# Fitting a helical minibinder to an XRE family regulator

How does a small protein cover exposed leucines and alanines without stranding the polar groups among them? That is the problem posed by this site on an XRE family transcriptional regulator from Pseudomonadota, where nonpolar helical surfaces lie beside charged side chains and an exposed loop backbone.

Target sequence, possibly a single domain: MVNTTVTRRLNALALFQAYAEQALATGASPKGLEQAFAATLEISPSMWSQIKSSRPIGDKLARQIEQHQGKPVGWLDEAREDSSPTAAERALQDLALAAWRSTNSAGRKALRAHLEAMVKTRP

Starting binder: NEEGLLSDKEVDRLLEVLEFRVDLASIMGQEFLYEVLSFLYKFVKEQKKKRERERKKKKKKKNN

Co-folded model of the target and the binder:
């Protein structure tokens, strides 16, 4: 039941997410990160944009991505659960804390109430 | 209490990062994360506007 095209795209996006999180942690601007990531894979920014949206990753490109990312052959083809929770959870925690720090006590009360409501109504 | 308040530069960067992560969550199909990040973006943007309005208020008070 595994769709190789979908699996490869999701895994490539996960690699980009990890790249971006590392770059942002050093203080880099998000502008230009996609172009920089594409360069690390030795593909054009246009090619990366197409992969993000709809372009299938063929066998040759899949092995190229794995090589540049230091992954074993076949890594891109392995289906993974969407939640790699540590990185996404940490990013959300950091951003929520920063939002908390952007405001005063009245705003913090409103922020907490809204976030609590979102958790309570989560499908 | 002003403890922990972000500078204008820090708020601007926070908005830039939030906008990027909203887009990424959308592309990856992470619906709940997208909703939370979108809310945080809107919240911080509104807090920035409130800061600017408050500064204008203080300028008017000082001039009067």
């Amino acid at each position: 039941m595994v769709n190789t095209t979908v699996t490869r795209r999701l895994n490539a996006l996960a690699l980009f997410q990890a790249y971006a999180e590392q770059a942002l942690a050093t203080g880099a601007s998000p502008k230009g990160l996609e172009q920089a990531f594409a360069a690390t894979l030795e593909i054009s920014p246009s090619m990366w944009s197409q992969i993000k949206s709809s372009r299938p990753i063929g066998d040759k490109l899949a092995r190229q991505i794995e090589q540049h990312q230091g992954k074993p052959v076949g890594w891109l083809d392995e289906a993974r659960e969407d939640s790699s929770p540590t990185a996404a959870e940490r990013a959300l925690q950091d951003l929520a804390l920063a939002a908390w720090r952007s405001t005063n006590s009245a705003g913090r009360k409103a922020l907490r109430a809204h976030l609590e409501a979102m958790v309570k109504t989560r499908p | 209490n002003e403890e922990g308040l972000l500078s204008d530069k820090e708020v601007d960067r926070l908005l830039e990062v939030l906008e990027f992560r909203v887009d990424l969550a959308s592309i990856m199909g992470q619906e709940f994360l997208y909703e939370v990040l979108s809310f945080l973006y809107k919240f911080v943007k509104e807090q920035k506007k409130k800061r600017e309005r408050e500064r204008k208020k203080k300028k008017k008070k000082k001039n009067n």

The 64-residue binder meets the target mainly through two helices. Each step applies substitutions to the running best, initially this starting design. All structures and binding outcomes here are predicted, not measured.

## Step 1: Leu14Val + Leu40Lys

Leu14Val + Leu40Lys ranks far worse than the running best. Originally, binder Leu14 rests on target Ala98, and binder Leu40 on target Leu95 and Ala96. The variant cannot be placed reliably. A charge in that nonpolar patch is a plausible cause, though the shorter valine may contribute.

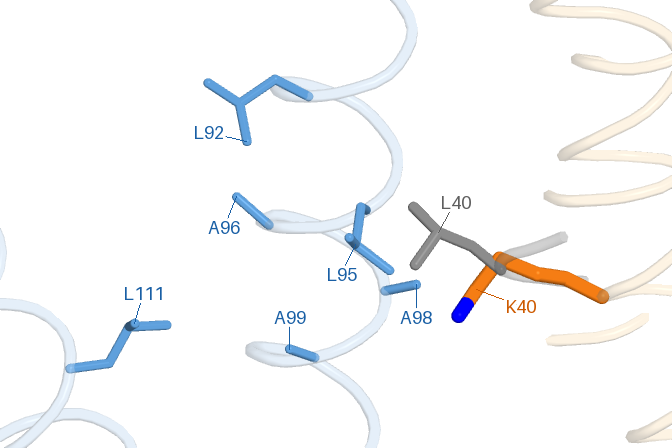
Leu40Lys, with the old side chain gray, the new one orange, and target residues including Leu95, Ala96 and Ala99 blue. The close-ups each come from a single predicted structure, whose polar contacts are dashed; only those that persist from model to model count as bonds in the text.

## Step 2: Glu3Pro + Val17Glu

Glu3Pro + Val17Glu scores below the running best. Binder position 3 loses its backbone hydrogen bond to target Arg108. In the first helix, Val17 lies against target Leu24, whereas glutamate meets target Leu95 instead. Neither leucine can compensate a carboxylate, which may explain the decline.

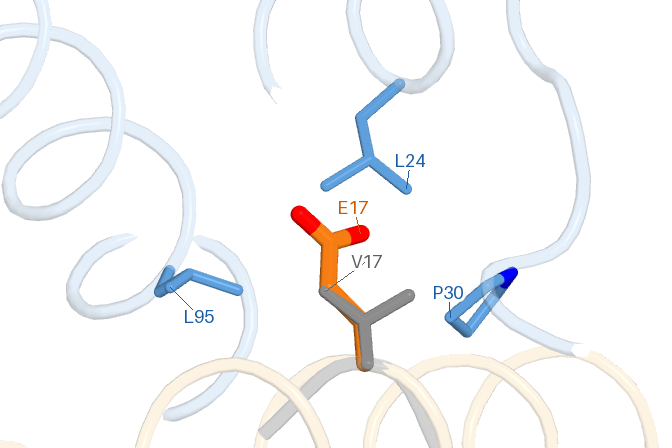
Val17Glu with target Leu24, Pro30 and Leu95.

## Step 3: Glu16Val

Glu16Val is predicted to destabilize the complex. Valine keeps the contact with Pro30 in the target loop and adds neighboring Lys31, while binder Arg13 loses its hydrogen bond to the target Leu24 backbone. A long polar side chain may suit this edge better.

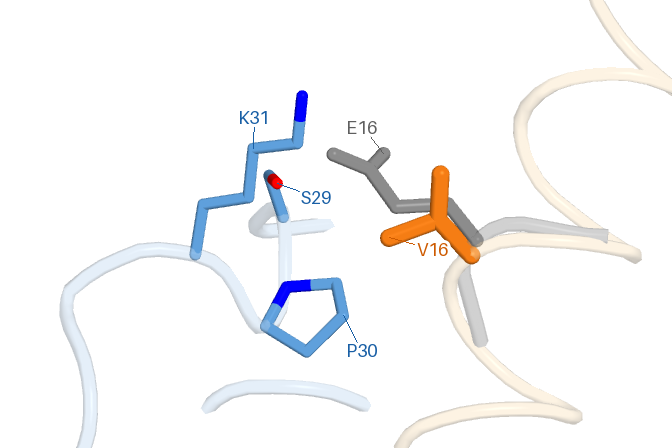
Glu16Val beside target Ser29, Pro30 and Lys31.

## Step 4: Gln30Met + Leu40Asp

Gln30Met + Leu40Asp underperforms badly in silico, yielding no dependable binding geometry. Gln30, between the binder's helices, only grazes target Gln17, whereas binder Leu40 sits against target Leu95 and Ala96. Charge at position 40 is again the likelier culprit, though it is not tested alone.

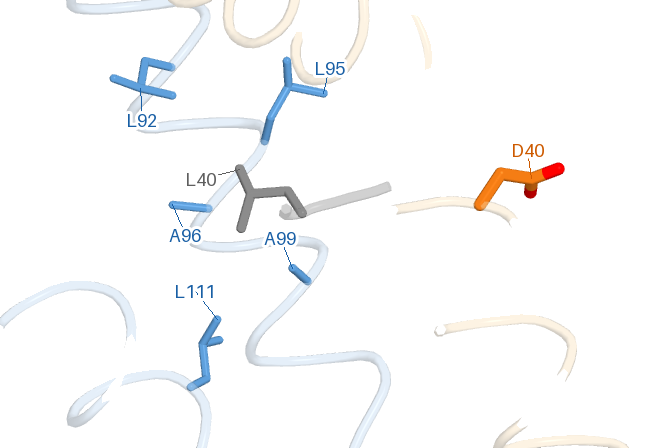
Leu40Asp laid onto the earlier design's pose, near target Leu92, Leu95 and Ala96.

## Step 5: Phe32Tyr

Phe32Tyr ranks about level with the running best and is not kept. This second-helix ring still contacts target Met118 and Arg122, and it gains a hydrogen bond to the Met118 backbone. Binder Leu33 loses contact with target Leu92, perhaps offsetting the gain.

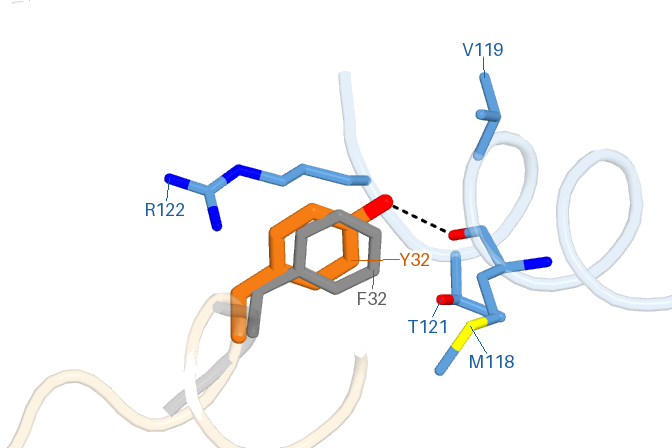
Phe32Tyr with target Met118 and Arg122.

## Step 6: Glu3Pro + Leu33Ile

Glu3Pro + Leu33Ile leaves the ranking essentially unchanged. Proline gives up the hydrogen bond to target Arg108, and isoleucine leaves target Leu92 to brush Ala88. Binder Leu37 takes over the Leu92 contact. Since proline is tolerated here, Val17Glu becomes the stronger suspect in step 2.

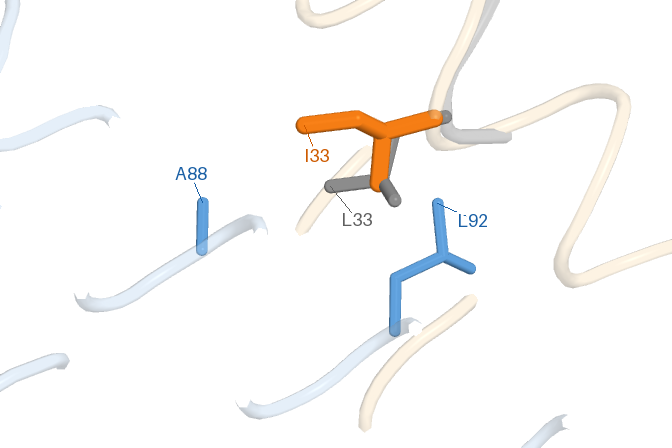
Leu33Ile near target Ala88 and Leu92.

## Step 7: Glu16Arg + Phe32Gln

Glu16Arg + Phe32Gln scores on a par with the running best. Arginine lets go of target Pro30, and glutamine keeps target Arg122 but not Met118. Binder Arg13 loses hydrogen bonds to target Leu24 and Gly27, while binder Leu5 gains a backbone hydrogen bond to target Arg101, which may compensate.

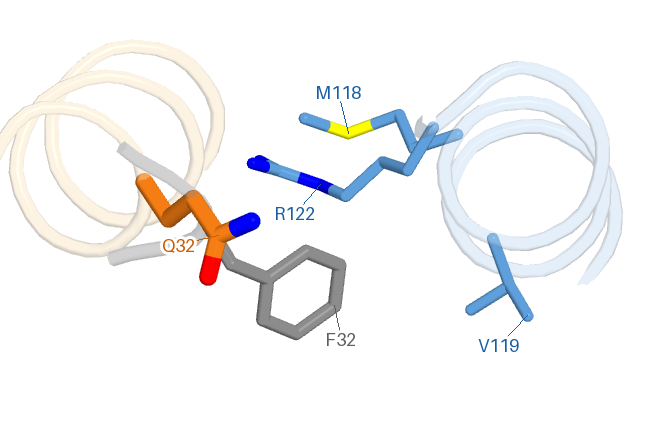
Phe32Gln with target Met118, Val119 and Arg122.

## Step 8: Gly4Asn + Leu33Phe

Gly4Asn + Leu33Phe also ranks about the same, so the starting design remains the running best. Asparagine, like glycine, only skims target Arg101 and Arg108. Phenylalanine settles on target Ala88 while binder Leu37 again covers target Leu92, suggesting that position 33 accepts varied nonpolar shapes.

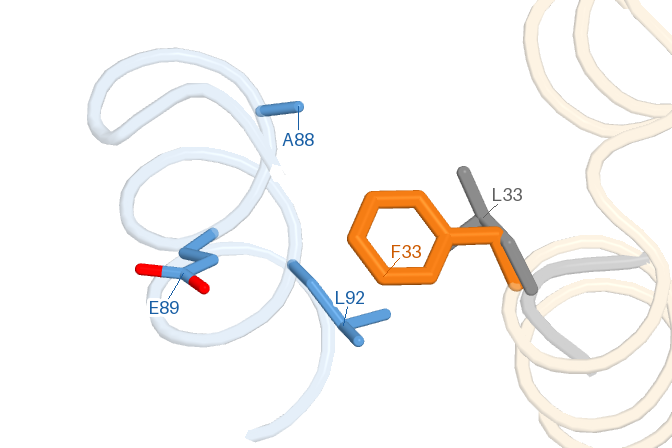
Leu33Phe near target Ala88, Glu89 and Leu92.

## Step 9: Leu5Met + Val17Glu

Leu5Met + Val17Glu ranks worse. Methionine preserves the contact with target Thr103. Glutamate again trades target Leu24 for Leu95, and binder Arg13 again loses its bond to that Leu24 backbone. The repetition points toward position 17.

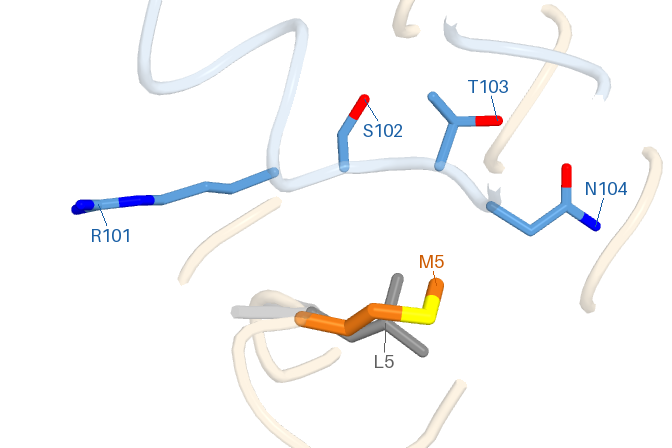
Leu5Met beside target Arg101, Ser102 and Thr103.

## Step 10: Arg13Met + Glu35Thr

Arg13Met + Glu35Thr is predicted to destabilize the complex. Binder Arg13 hydrogen-bonds to the backbone of target Leu24, Gly27 and Ala28. Methionine has no side-chain donors and merely rests on target Ser29. Binder position 35 stays marginal to target Met118, so losing arginine probably matters more.

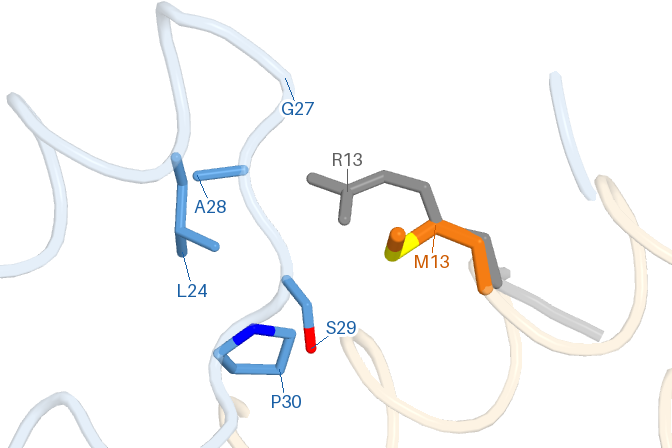
Arg13Met with target Leu24, Gly27, Ala28 and Ser29.

## Step 11: Leu24Arg

Leu24Arg in the binder scores below the running best. Leucine lies against target Phe16 and Gln17; arginine keeps the former and hydrogen-bonds to the latter. However, binder Val17 loses target Leu24 and binder Met28 loses target Gln17. The new bond apparently does not repay the disturbed packing.

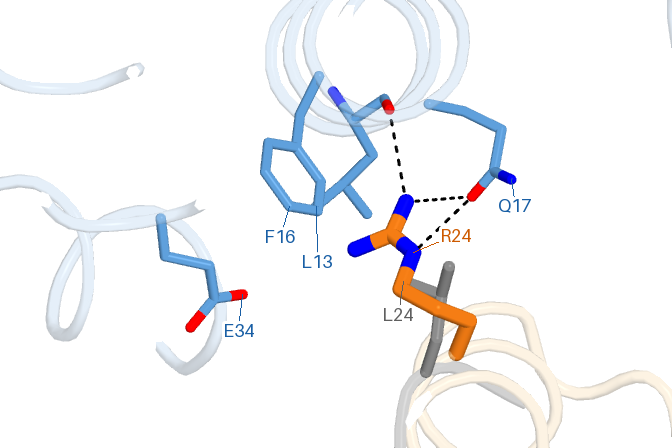
Leu24Arg with target Leu13, Phe16, Gln17 and Glu34.

## Step 12: Glu16Tyr

Glu16Tyr alone ranks far worse. Glutamate lies against target Pro30, but with tyrosine no trustworthy arrangement emerges, so contacts cannot explain the drop. Together with valine and arginine, the result suggests a preference for flexible polar side chains.

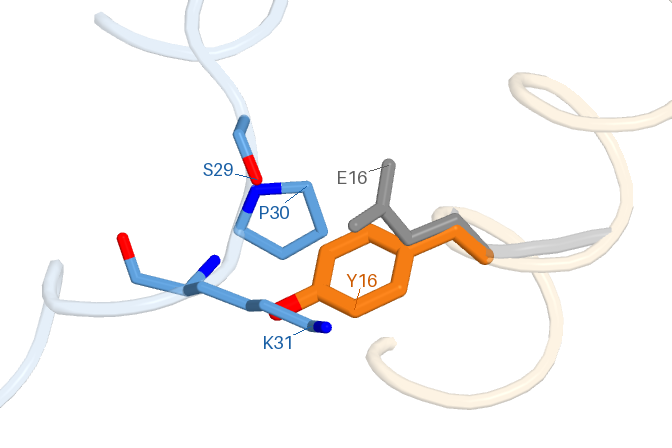
Glu16Tyr laid onto the earlier design's pose, beside target Ser29, Pro30 and Lys31.

## Step 13: Arg13Asp + Leu40Trp

Arg13Asp + Leu40Trp scores far below the running best, and its placement is uncertain. Aspartate cannot donate arginine's hydrogen bonds to the target loop, and tryptophan may be too bulky against target Leu95 and Ala96. Either could be responsible.

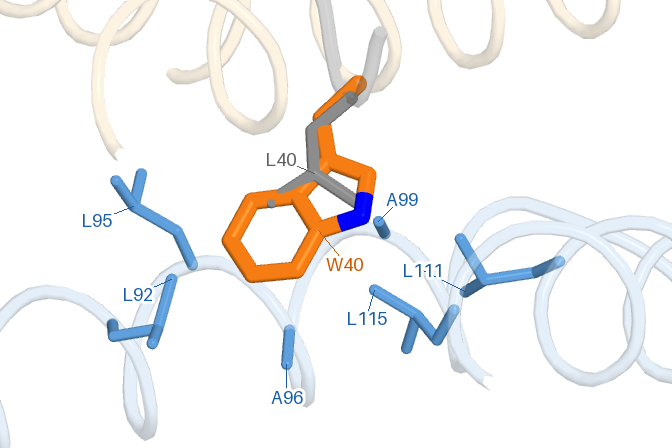
Leu40Trp among target Leu92, Leu95, Ala96 and Leu115.

## Step 14: Met28Phe

Met28Phe underperforms in silico. Both side chains contact target Leu13 and Gln17, but with the ring present, binder Val17, Leu24 and Phe43 lose target Leu24, Gln17 and Ala99, respectively. Rigid phenylalanine may shift the binder where methionine can adapt.

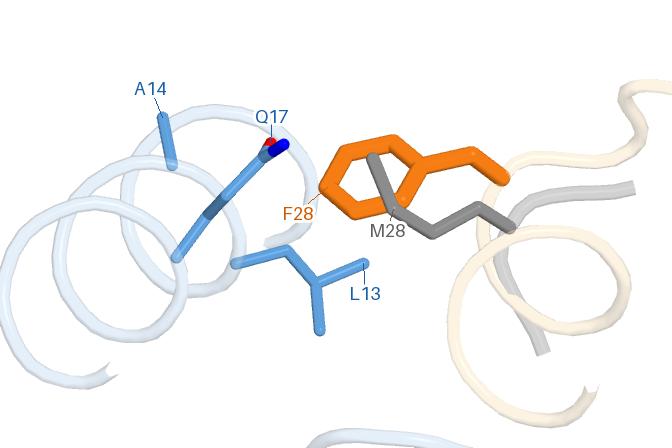
Met28Phe with target Leu13, Ala14 and Gln17.

## Step 15: Val44Leu

Val44Leu is predicted to stabilize the complex and becomes the running best. Local contacts do not explain why: valine sits against target Ala99, while leucine only grazes Ala98, Ala99 and Ser102. Elsewhere, binder Met28 gains target Ala14 and binder Gln30 hydrogen-bonds to target Gln17, although binder Leu6 and Leu40 lose target Arg101 and Ala96, respectively. The longer side chain may subtly reseat the helices.

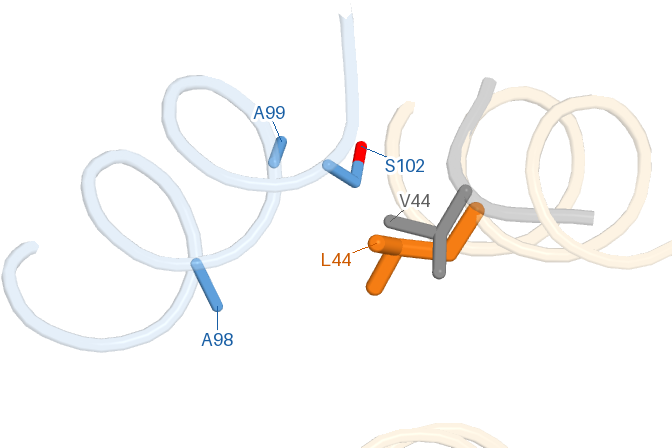
Val44Leu near target Ala98, Ala99 and Ser102.

## Step 16: Val17Lys + Phe32Trp

Added to the Val44Leu design, Val17Lys + Phe32Trp ranks far worse. Beforehand, binder Val17 contacts target Leu24 and Pro30, and binder Phe32 contacts target Met118 and Arg122; afterward, no reliable complex is modelled. This step cannot separate the cost of charge from that of bulk.

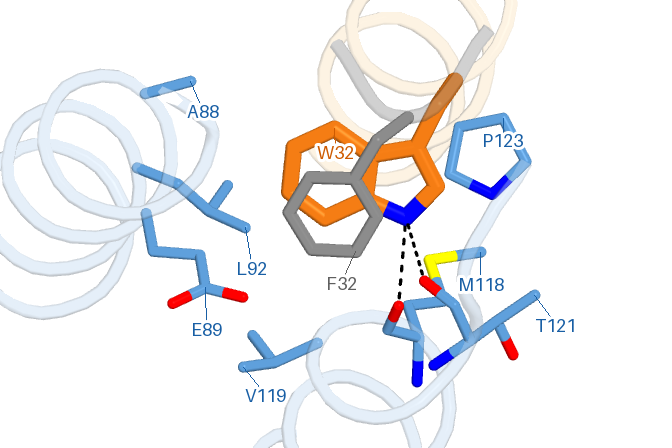
Phe32Trp with target Leu92, Met118 and Pro123.

## Step 17: Phe32Trp + Leu37Asn

Phe32Trp + Leu37Asn outperforms the running best in silico, and both substitutions are carried forward. Tryptophan keeps target Arg122, hydrogen-bonds to the target Met118 backbone and reaches target Leu92, from which binder positions 33 and 37 retreat. An indole offers both a broad face and a hydrogen-bond donor, which may suit this spot, but the credit belongs to the pair.

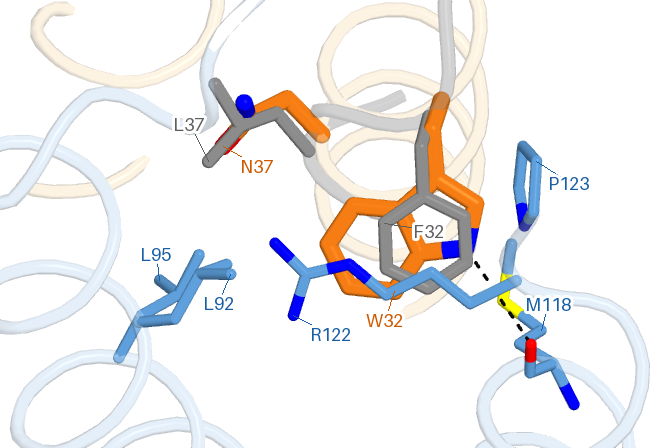
Phe32Trp + Leu37Asn with target Leu92, Leu95, Met118 and Arg122.

## Step 18: Glu3Pro + Val17Lys

Glu3Pro + Val17Lys scores far below the new running best. Binder position 3 has no lasting contact either way. Lysine abandons valine's contact with target Leu24, and binder Arg13 loses hydrogen bonds to target Leu24 and Gly27. Charge at position 17 is the likely cause, here and in step 16.

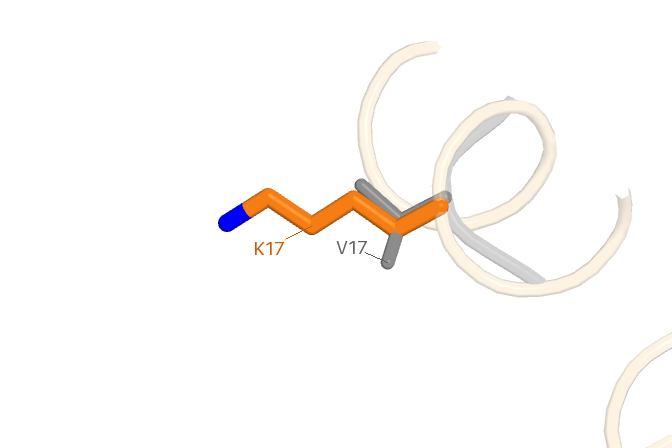
Val17Lys, with the old binder laid onto the new pose.

## The resulting design

The overall best carries Phe32Trp + Leu37Asn + Val44Leu. It ranks far better than the start, and its interface is predicted with confidence.

Final binder: NEEGLLSDKEVDRLLEVLEFRVDLASIMGQEWLYEVNSFLYKFLKEQKKKRERERKKKKKKKNN

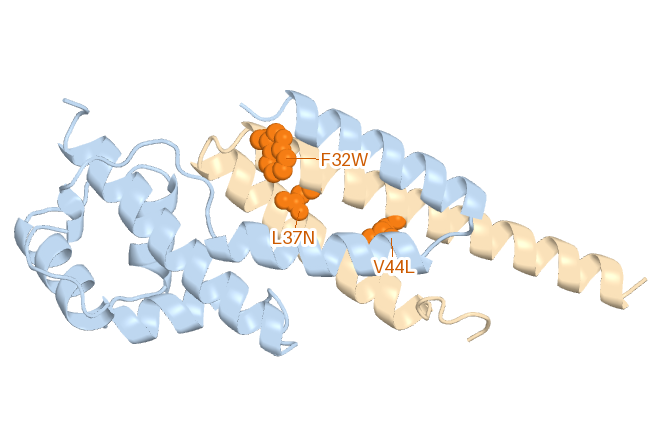
The final complex, with the target pale blue, the binder pale orange and the substituted side chains as orange spheres.

## What this target wants

On the binder's first helix, the predictions favor Arg13 donating hydrogen bonds to the target loop, a flexible polar residue at 16, compact nonpolar valine at 17, leucine at 24 and pliable methionine at 28. Binder Phe20, against target Phe16 and Pro30, and binder Arg21, salt-bridged to target Glu21, also carry the modelled interface but are never varied.

On the second helix, they favor leucine at 40 and 44, facing target Leu95 and Ala99, and tryptophan at 32 together with asparagine at 37. Binder Val36, Phe39 and Phe43 supply further, untested nonpolar contacts, while positions 3, 4 and 33 appear tolerant.

The predictions disfavor aromatic rings at binder positions 16 and 28, valine at 16 and arginine at 24. On the evidence of paired substitutions, they also disfavor charge at 17, charge or great bulk at 40, and removal of Arg13.